Q: The target is a head-tail adaptor protein from Burkholderiales: MRLYGTSKLAKFAEAHPSSRGPLATWQLEVEEATWSGPDAVRARYLTAVVEPIRVVFNIKDLYKIDVTTRFERGVLLVENVWAVTLAPALRRSANSAAMGSRA

The starting nanobody, numbered sequentially along its chain, is: QVQLQESGGGLVQPGGSLRLSCSASGSIDDDDRVGWYRQALGKQRELVANIVVDIFIDYIDSVKGRFTISRDNAKNMVYLQMNSLKPEDTAVYFCNAELYEPGGTPSSYNYWGQGTQVTVSS

Computed backbone of the complex, before any changes:
């Protein structure tokens, strides 16, 4: 697949150095993959939330990657990358995630 | 943080054209989603068009083939070329940018301009 939005991976890895290896592995796997549709993603990423034009990948239960998919064009776009919060007892406050518009 | 300023709205006859411009005061990355929304009187704000890295370009069906979104990253500008304007295109048009800021939850923020009025009337 052709992966776009990779500057967001780089920015996140700079802010979260422990994510650098796992995110680099994920990026390489996506770039080498030949997914024809959502079912191919589900088959390889059992913990991913998969929708027709959207996938949220779960990376080692530590990181999430929100991706827009266009399987007919063989392209993916990284929309967001964030760290999974620890158990609720460790959270100080929950802010609503700001999600961009997706056509 | 970014501030957005729209310009280029006005009164135009059906079949006419307008070009909306949006200037940003601050950095917008090519990977950040930018776009145009509109709000007609008594209606909810709706997406018109958005663009990321000049590859992911989406339009609402009612404007497809008539409107063209583009961006000039060197000038920090976003444009909406509106051709073959119809009375139903009458609305306030808002520029939007969704910026990525790592290190928090949420890690993405929406920024809006003040809007520019487009009126299509005979």
């Amino acid at each position: 697949m052709r992966l776009y939005g990779t500057s967001k991976l780089a920015k996140f890895a700079e802010a979260h150095p422990s994510s650098r290896g796992p995110l680099a592995t994920w990026q390489l796997e996506v770039e080498e993959a030949t997914w024809s549709g959502p079912d191919a993603v589900r088959a390889r990423y059992l913990t991913a939330v998969v929708e027709p034009i959207r996938v949220v990948f779960n990376i080692k239960d530590l990181y999430k990657i929100d991706v827009t998919t266009r399987f007919e064009r063989g392209v993916l776009l990284v929309e967001n990358v964030w760290a999974v919060t620890l158990a609720p007892a460790l959270r100080r406050s929950a802010n609503s995630a700001a999600m961009g518009s997706r056509a | 943080q970014v501030q957005l300023q729209e310009s280029g709205g006005g009164l135009v006859q059906p079949g006419g054209s307008l070009r909306l411009s949006c200037s940003a005061s601050g950095s917008i990355d090519d990977d950040d989603r930018v776009g145009w929304y509109r709000q007609a009187l008594g209606k909810q704000r709706e997406l018109v068009a958005n663009i990321v890295v000049d590859i992911f370009i989406d339009y609402i069906d009612s404007v497809k083939g008539r409107f063209t979104i583009s961006r000039d990253n060197a000038k920090n500008m976003v444009y909406l070329q509106m051709n073959s304007l119809k009375p139903e295109d009458t609305a306030v048009y808002f520029c939007n940018a969704e910026l990525y800021e790592p290190g928090g939850t949420p890690s993405s923020y929406n920024y809006w301009g003040q809007g520019t009025q487009v009126t299509v009337s005979s």

A: Every structure and binding outcome here comes from computation, not measurement.

Q: Up, down or flat: predicted binding after changing the binder's tyrosine 100 to asparagine and proline 102 to phenylalanine?

A: Down. In CDR3, Tyr100 packs against target Lys8, Lys11, Asn80 and Val81, and hydrogen-bonds to Val81's backbone. Asparagine forms other hydrogen bonds but loses Lys11 and Val81. Phe102 keeps proline's contacts with target Lys11 and Phe12, but trades Ala15 for Lys8 and His16. Either substitution could be responsible. The starting design remains the current lead.

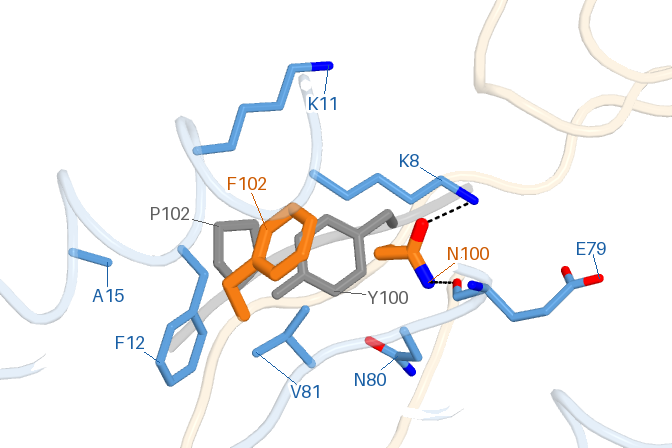
Tyrosine 100 to asparagine and proline 102 to phenylalanine near target Lys8, Lys11 and Val81, with old side chains gray, new ones orange and target residues blue. Throughout, dashed lines are the polar contacts of just the one model drawn; the description keeps to bonds found in a majority of the models.

Q: Is a mutant with arginine 33 to tyrosine, isoleucine 55 to tryptophan and proline 102 to tyrosine likely to gain or lose affinity?

A: It is predicted to lose a great deal. In the current lead, Arg33 in CDR1 forms a salt bridge with target Glu79, Ile55 in CDR2 rests on target Tyr4, and Pro102 sits against a target helix. The mutant has no reliable bound arrangement, so the cause cannot be traced.

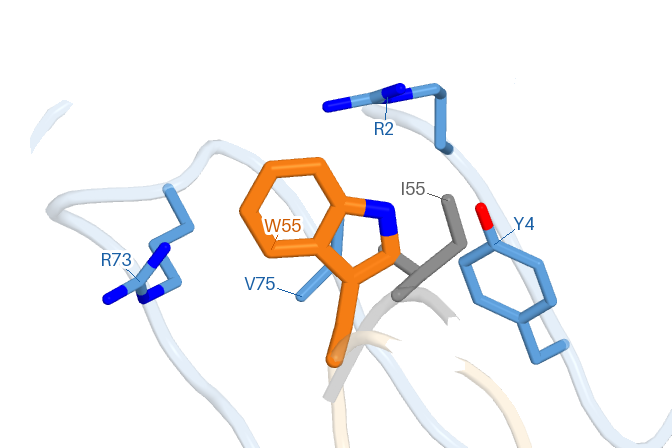
Isoleucine 55 to tryptophan, with target Arg2, Tyr4, Arg73 and Val75.

Q: Does tyrosine 100 to valine alone tend to improve or spoil binding?

A: It tends to spoil predicted binding. Of tyrosine's target partners, valine keeps only Asn80. The binder shifts and gains contacts elsewhere, but these apparently cannot replace the ring and its hydrogen bond.

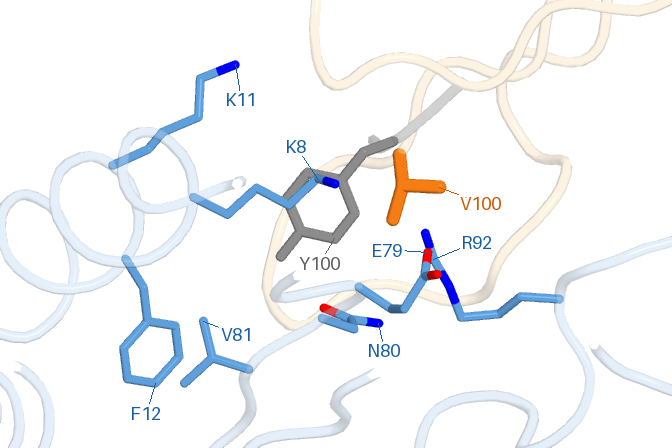
Tyrosine 100 to valine, with target Lys8, Asn80 and Val81.

Q: With tyrosine 100 to leucine, does the binder become less sticky?

A: Yes, it is modelled as less sticky. Leucine reaches target Lys8 and Asn80 but misses Lys11 and Val81, and binder Pro102 slips off target Lys11 and Phe12. Hydrophobicity alone seems insufficient here.

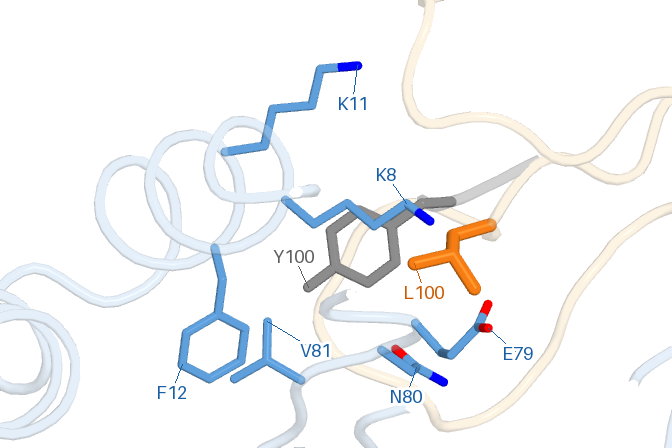
Tyrosine 100 to leucine, with target Lys8, Lys11 and Asn80.

Q: Do aspartate 29 to leucine, serine 108 to phenylalanine and tyrosine 109 to histidine together impair binding?

A: No, predicted binding is about unchanged. Position 29 in CDR1 loses a hydrogen bond to target Ser7 and a salt bridge with Lys11. In CDR3, Phe108 packs against target Asn80, which serine only grazed, while neither side chain at 109 makes lasting contact. Loss and gain may cancel, and the current lead stays.

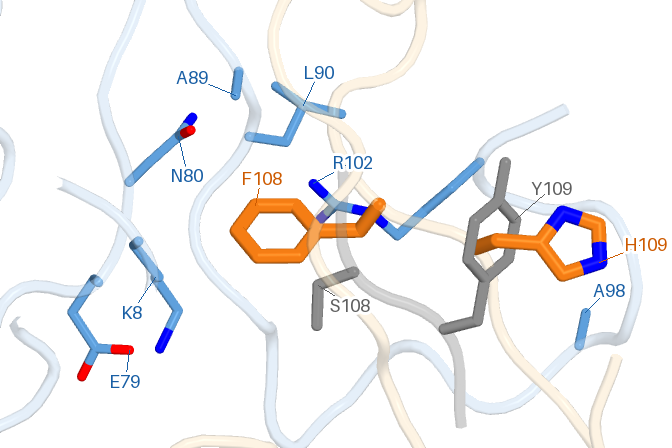
Serine 108 to phenylalanine and tyrosine 109 to histidine, with target Glu79, Asn80 and Arg102.

Q: Do valine 52 to tryptophan and serine 108 to isoleucine push affinity up or down?

A: Down, by the prediction. Ile108 gains packing on target Asn80, and Trp52 in CDR2 meets target Leu77 as valine did. However, the binder shifts and its Phe56 loses target Leu76. Tryptophan may be too bulky, though its effect is not isolated.

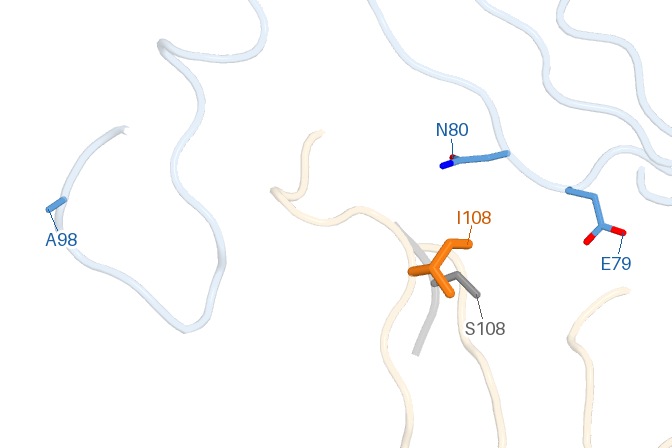
Serine 108 to isoleucine, with target Glu79 and Asn80.

Q: Up, down or flat after aspartate 29 to threonine, threonine 105 to proline and serine 108 to leucine?

A: Predicted binding goes up. Pro105 in CDR3 packs against target Leu86, where threonine had no steady partner, and Leu108 settles on target Asn80. Thr29 gives up aspartate's polar bonds, while binder Asp31 gains packing on target Ser7. The added packing plausibly outweighs the loss, but no single substitution can be credited. This mutant becomes the current lead.

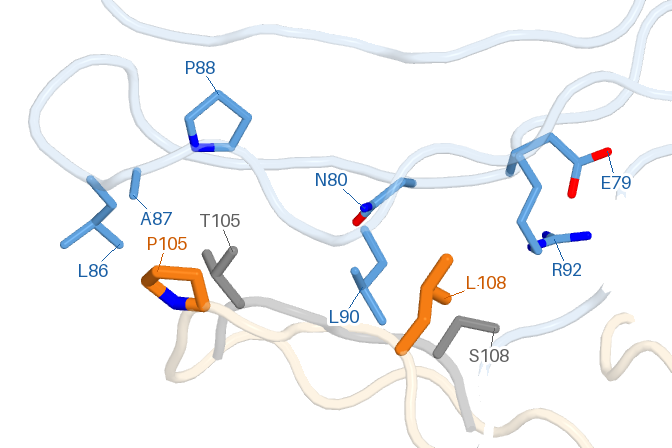
Threonine 105 to proline and serine 108 to leucine, with target Asn80, Leu86 and Pro88.

Q: Are threonine 29 to asparagine and tyrosine 100 to glutamate likely to gain or lose affinity?

A: A large loss is expected. Position 29 is marginal before and after. Despite the target lysines nearby, Glu100 merely brushes Lys8 and Asn80, and binder Asp31 loses hydrogen bonds to the backbone of target Thr6 and Ser7. Opposite charge seems a poor replacement for the ring's packing.

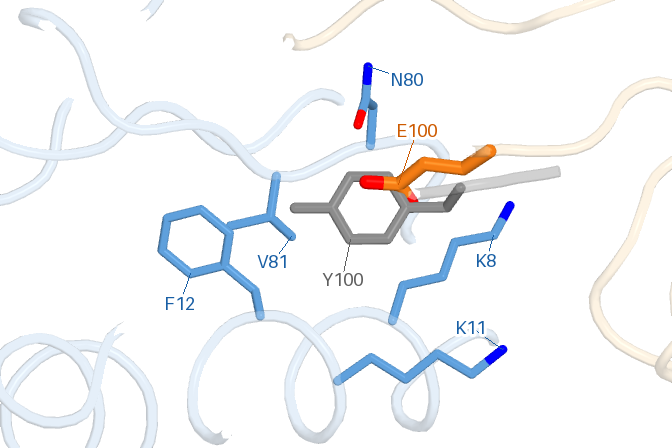
Tyrosine 100 to glutamate, with target Lys8, Lys11 and Asn80.

Q: Does phenylalanine 56 to histidine tend to improve or spoil binding?

A: It badly spoils predicted binding. Phe56 in CDR2 lies across the target's strands, touching Tyr4, Thr68, Arg70, Val75, Leu76 and Leu77. Histidine retains only Leu77. A smaller, more polar ring probably covers this largely hydrophobic patch poorly.

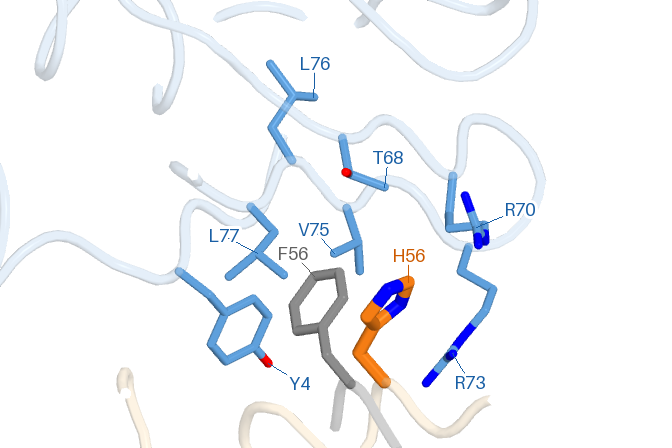
Phenylalanine 56 to histidine, with target Tyr4, Val75 and Leu77.

Q: With aspartate 58 to glycine, does the binder become less sticky?

A: No, it is modelled as about equally sticky. Asp58 in CDR2 pairs with target Arg70, whereas glycine only skims target Ala103. That salt bridge appears dispensable, but the current lead keeps its aspartate.

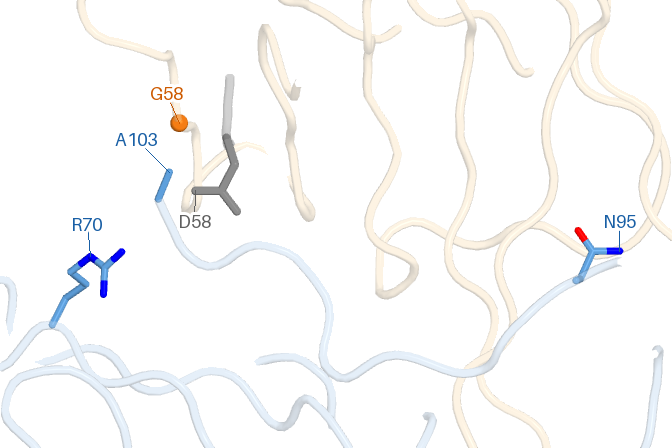
Aspartate 58 to glycine, with target Arg70 and Ala103.

Q: Do aspartate 31 to asparagine, tyrosine 100 to lysine and leucine 108 to phenylalanine impair binding?

A: Yes, predicted binding is severely impaired. Asp31 in CDR1 hydrogen-bonds to the backbone of target Gly5, Thr6 and Ser7, at the start of a helix, where negative charge is generally favorable. Asparagine removes that charge, Lys100 could repel the target's lysines, and Phe108 replaces leucine's packing on target Asn80. With no trustworthy model of the complex, these remain possibilities.

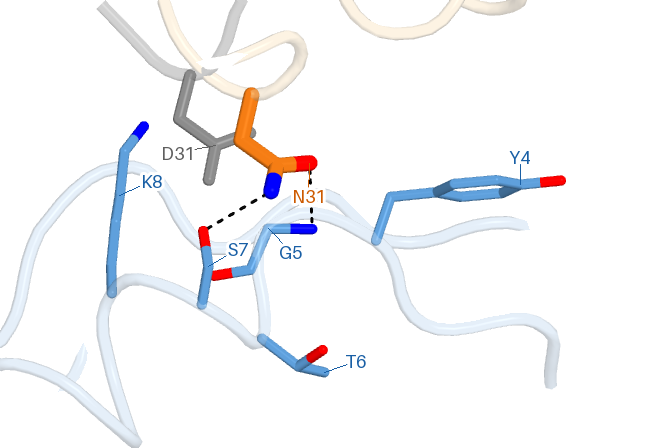
Aspartate 31 to asparagine, with target Gly5, Thr6 and Ser7.

Q: Do arginine 33 to tyrosine, aspartate 58 to asparagine and tyrosine 100 to tryptophan push affinity up or down?

A: Computed affinity goes down. Tyr33 trades the salt bridge with target Glu79 for a hydrogen bond and packing, and Asn58 loses target Arg70. Trp100 still packs on target Lys8 and Val81 but lacks tyrosine's backbone hydrogen bond. Binder Val52 and Phe56 also lose packing, so the blame may be shared.

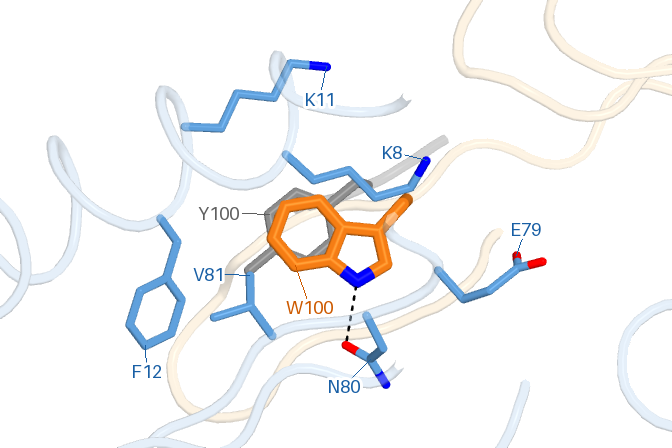
Tyrosine 100 to tryptophan, with target Lys8, Phe12 and Val81.

Q: Up, down or flat after arginine 33 to aspartate?

A: Sharply down in the prediction, with no dependable bound structure. A negative side chain replaces the positive partner of target Glu79, probably turning attraction into repulsion.

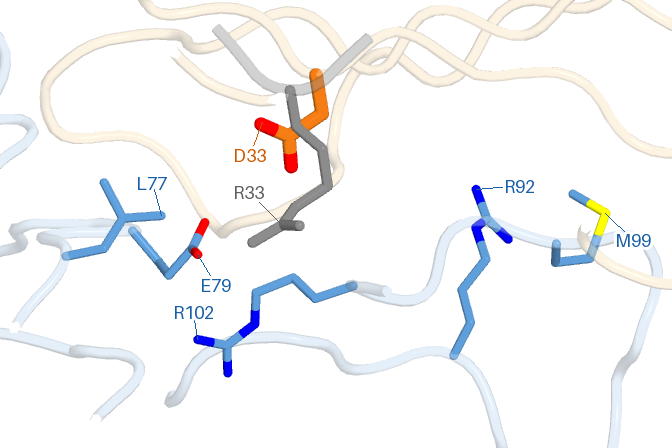
Arginine 33 to aspartate, with target Leu77 and Glu79.

Q: Are valine 53 to asparagine and tyrosine 109 to valine likely to gain or lose affinity?

A: A gain is predicted. Asn53 in CDR2 packs on target Tyr4 as valine did, and position 109 loses a faint touch with target Arg102. The binder shifts and its Tyr100 picks up target Phe12, which may help, but the substituted residues' own contacts do not explain the gain. Both substitutions join the current lead.

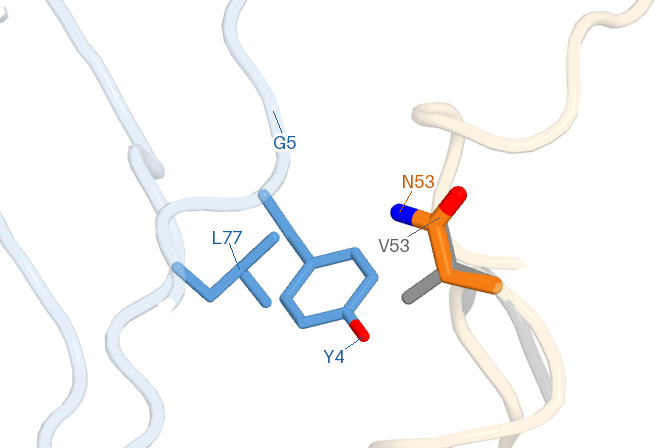
Valine 53 to asparagine, with target Tyr4, Gly5 and Leu77.

Q: Do phenylalanine 56 to tyrosine and glutamate 98 to aspartate tend to improve or spoil binding?

A: They greatly spoil predicted binding. In CDR3, Glu98 sits near the like-charged target Glu79, whereas Asp98 pairs with target Arg91, which looks favorable. Tyr56 hydrogen-bonds to target Arg70 but loses Tyr4, Val75 and Leu76. As with histidine, lost packing at 56 is the likelier cause, though it is not isolated here.

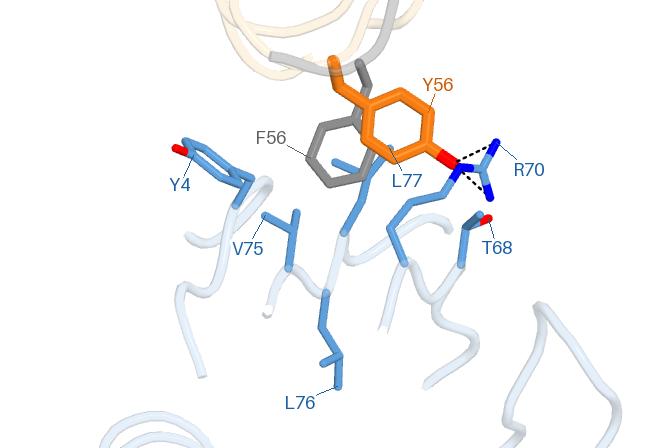
Phenylalanine 56 to tyrosine, with target Tyr4, Arg70 and Val75.

Q: With isoleucine 55 to tyrosine, does the binder become less sticky?

A: No, it is predicted to become stickier. Isoleucine packs on target Tyr4, with a backbone hydrogen bond to Arg73. Tyrosine loses that bond but packs against Tyr4, Arg73 and Val75, and hydrogen-bonds to target Arg2. Its longer reach and polar tip seem to suit this mixed surface. It joins the current lead.

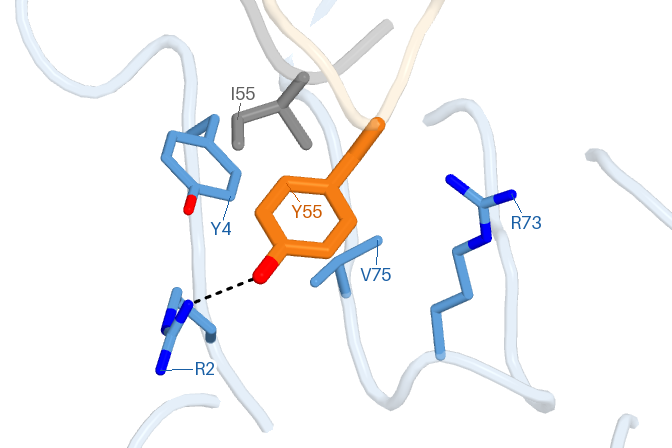
Isoleucine 55 to tyrosine, with target Arg2, Tyr4, Arg73 and Val75.

Q: Which design is best overall?

A: That mutant, predicted to bind far better than the start. It carries Thr29, Asn53, Tyr55, Pro105, Leu108 and Val109: QVQLQESGGGLVQPGGSLRLSCSASGSITDDDRVGWYRQALGKQRELVANIVNDYFIDYIDSVKGRFTISRDNAKNMVYLQMNSLKPEDTAVYFCNAELYEPGGPPSLVNYWGQGTQVTVSS

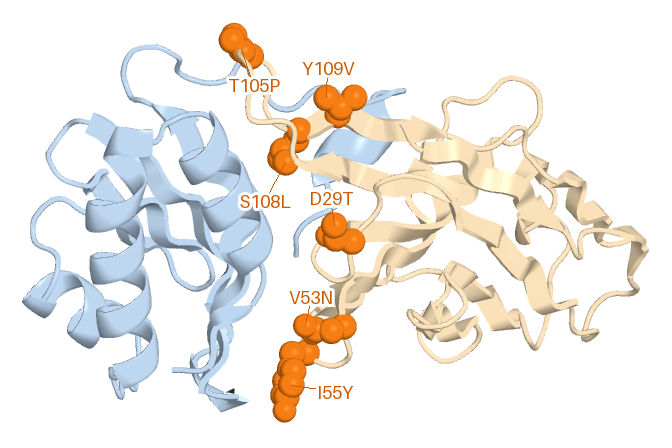
The final complex, with the target pale blue, the binder pale orange and side chains that differ from the start as orange spheres.

Q: What does this target want from a binder?

A: The predictions favor aromatic side chains in distinct roles: Phe56 on the patch around target Val75 and Leu77, Tyr55 reaching target Arg2, and Tyr100 packing by target Lys8 and Lys11 while bonding to Val81's backbone. They also favor keeping positive Arg33 opposite target Glu79 and, less certainly, negative Asp31 at the start of the target helix. Nonpolar Pro105 and Leu108 add packing, though their benefit appears only in combination, while the salt bridges from binder positions 29 and 58 seem optional. The predictions argue against polar rings at 56, a negative charge at 33, and smaller or charged replacements for Tyr100.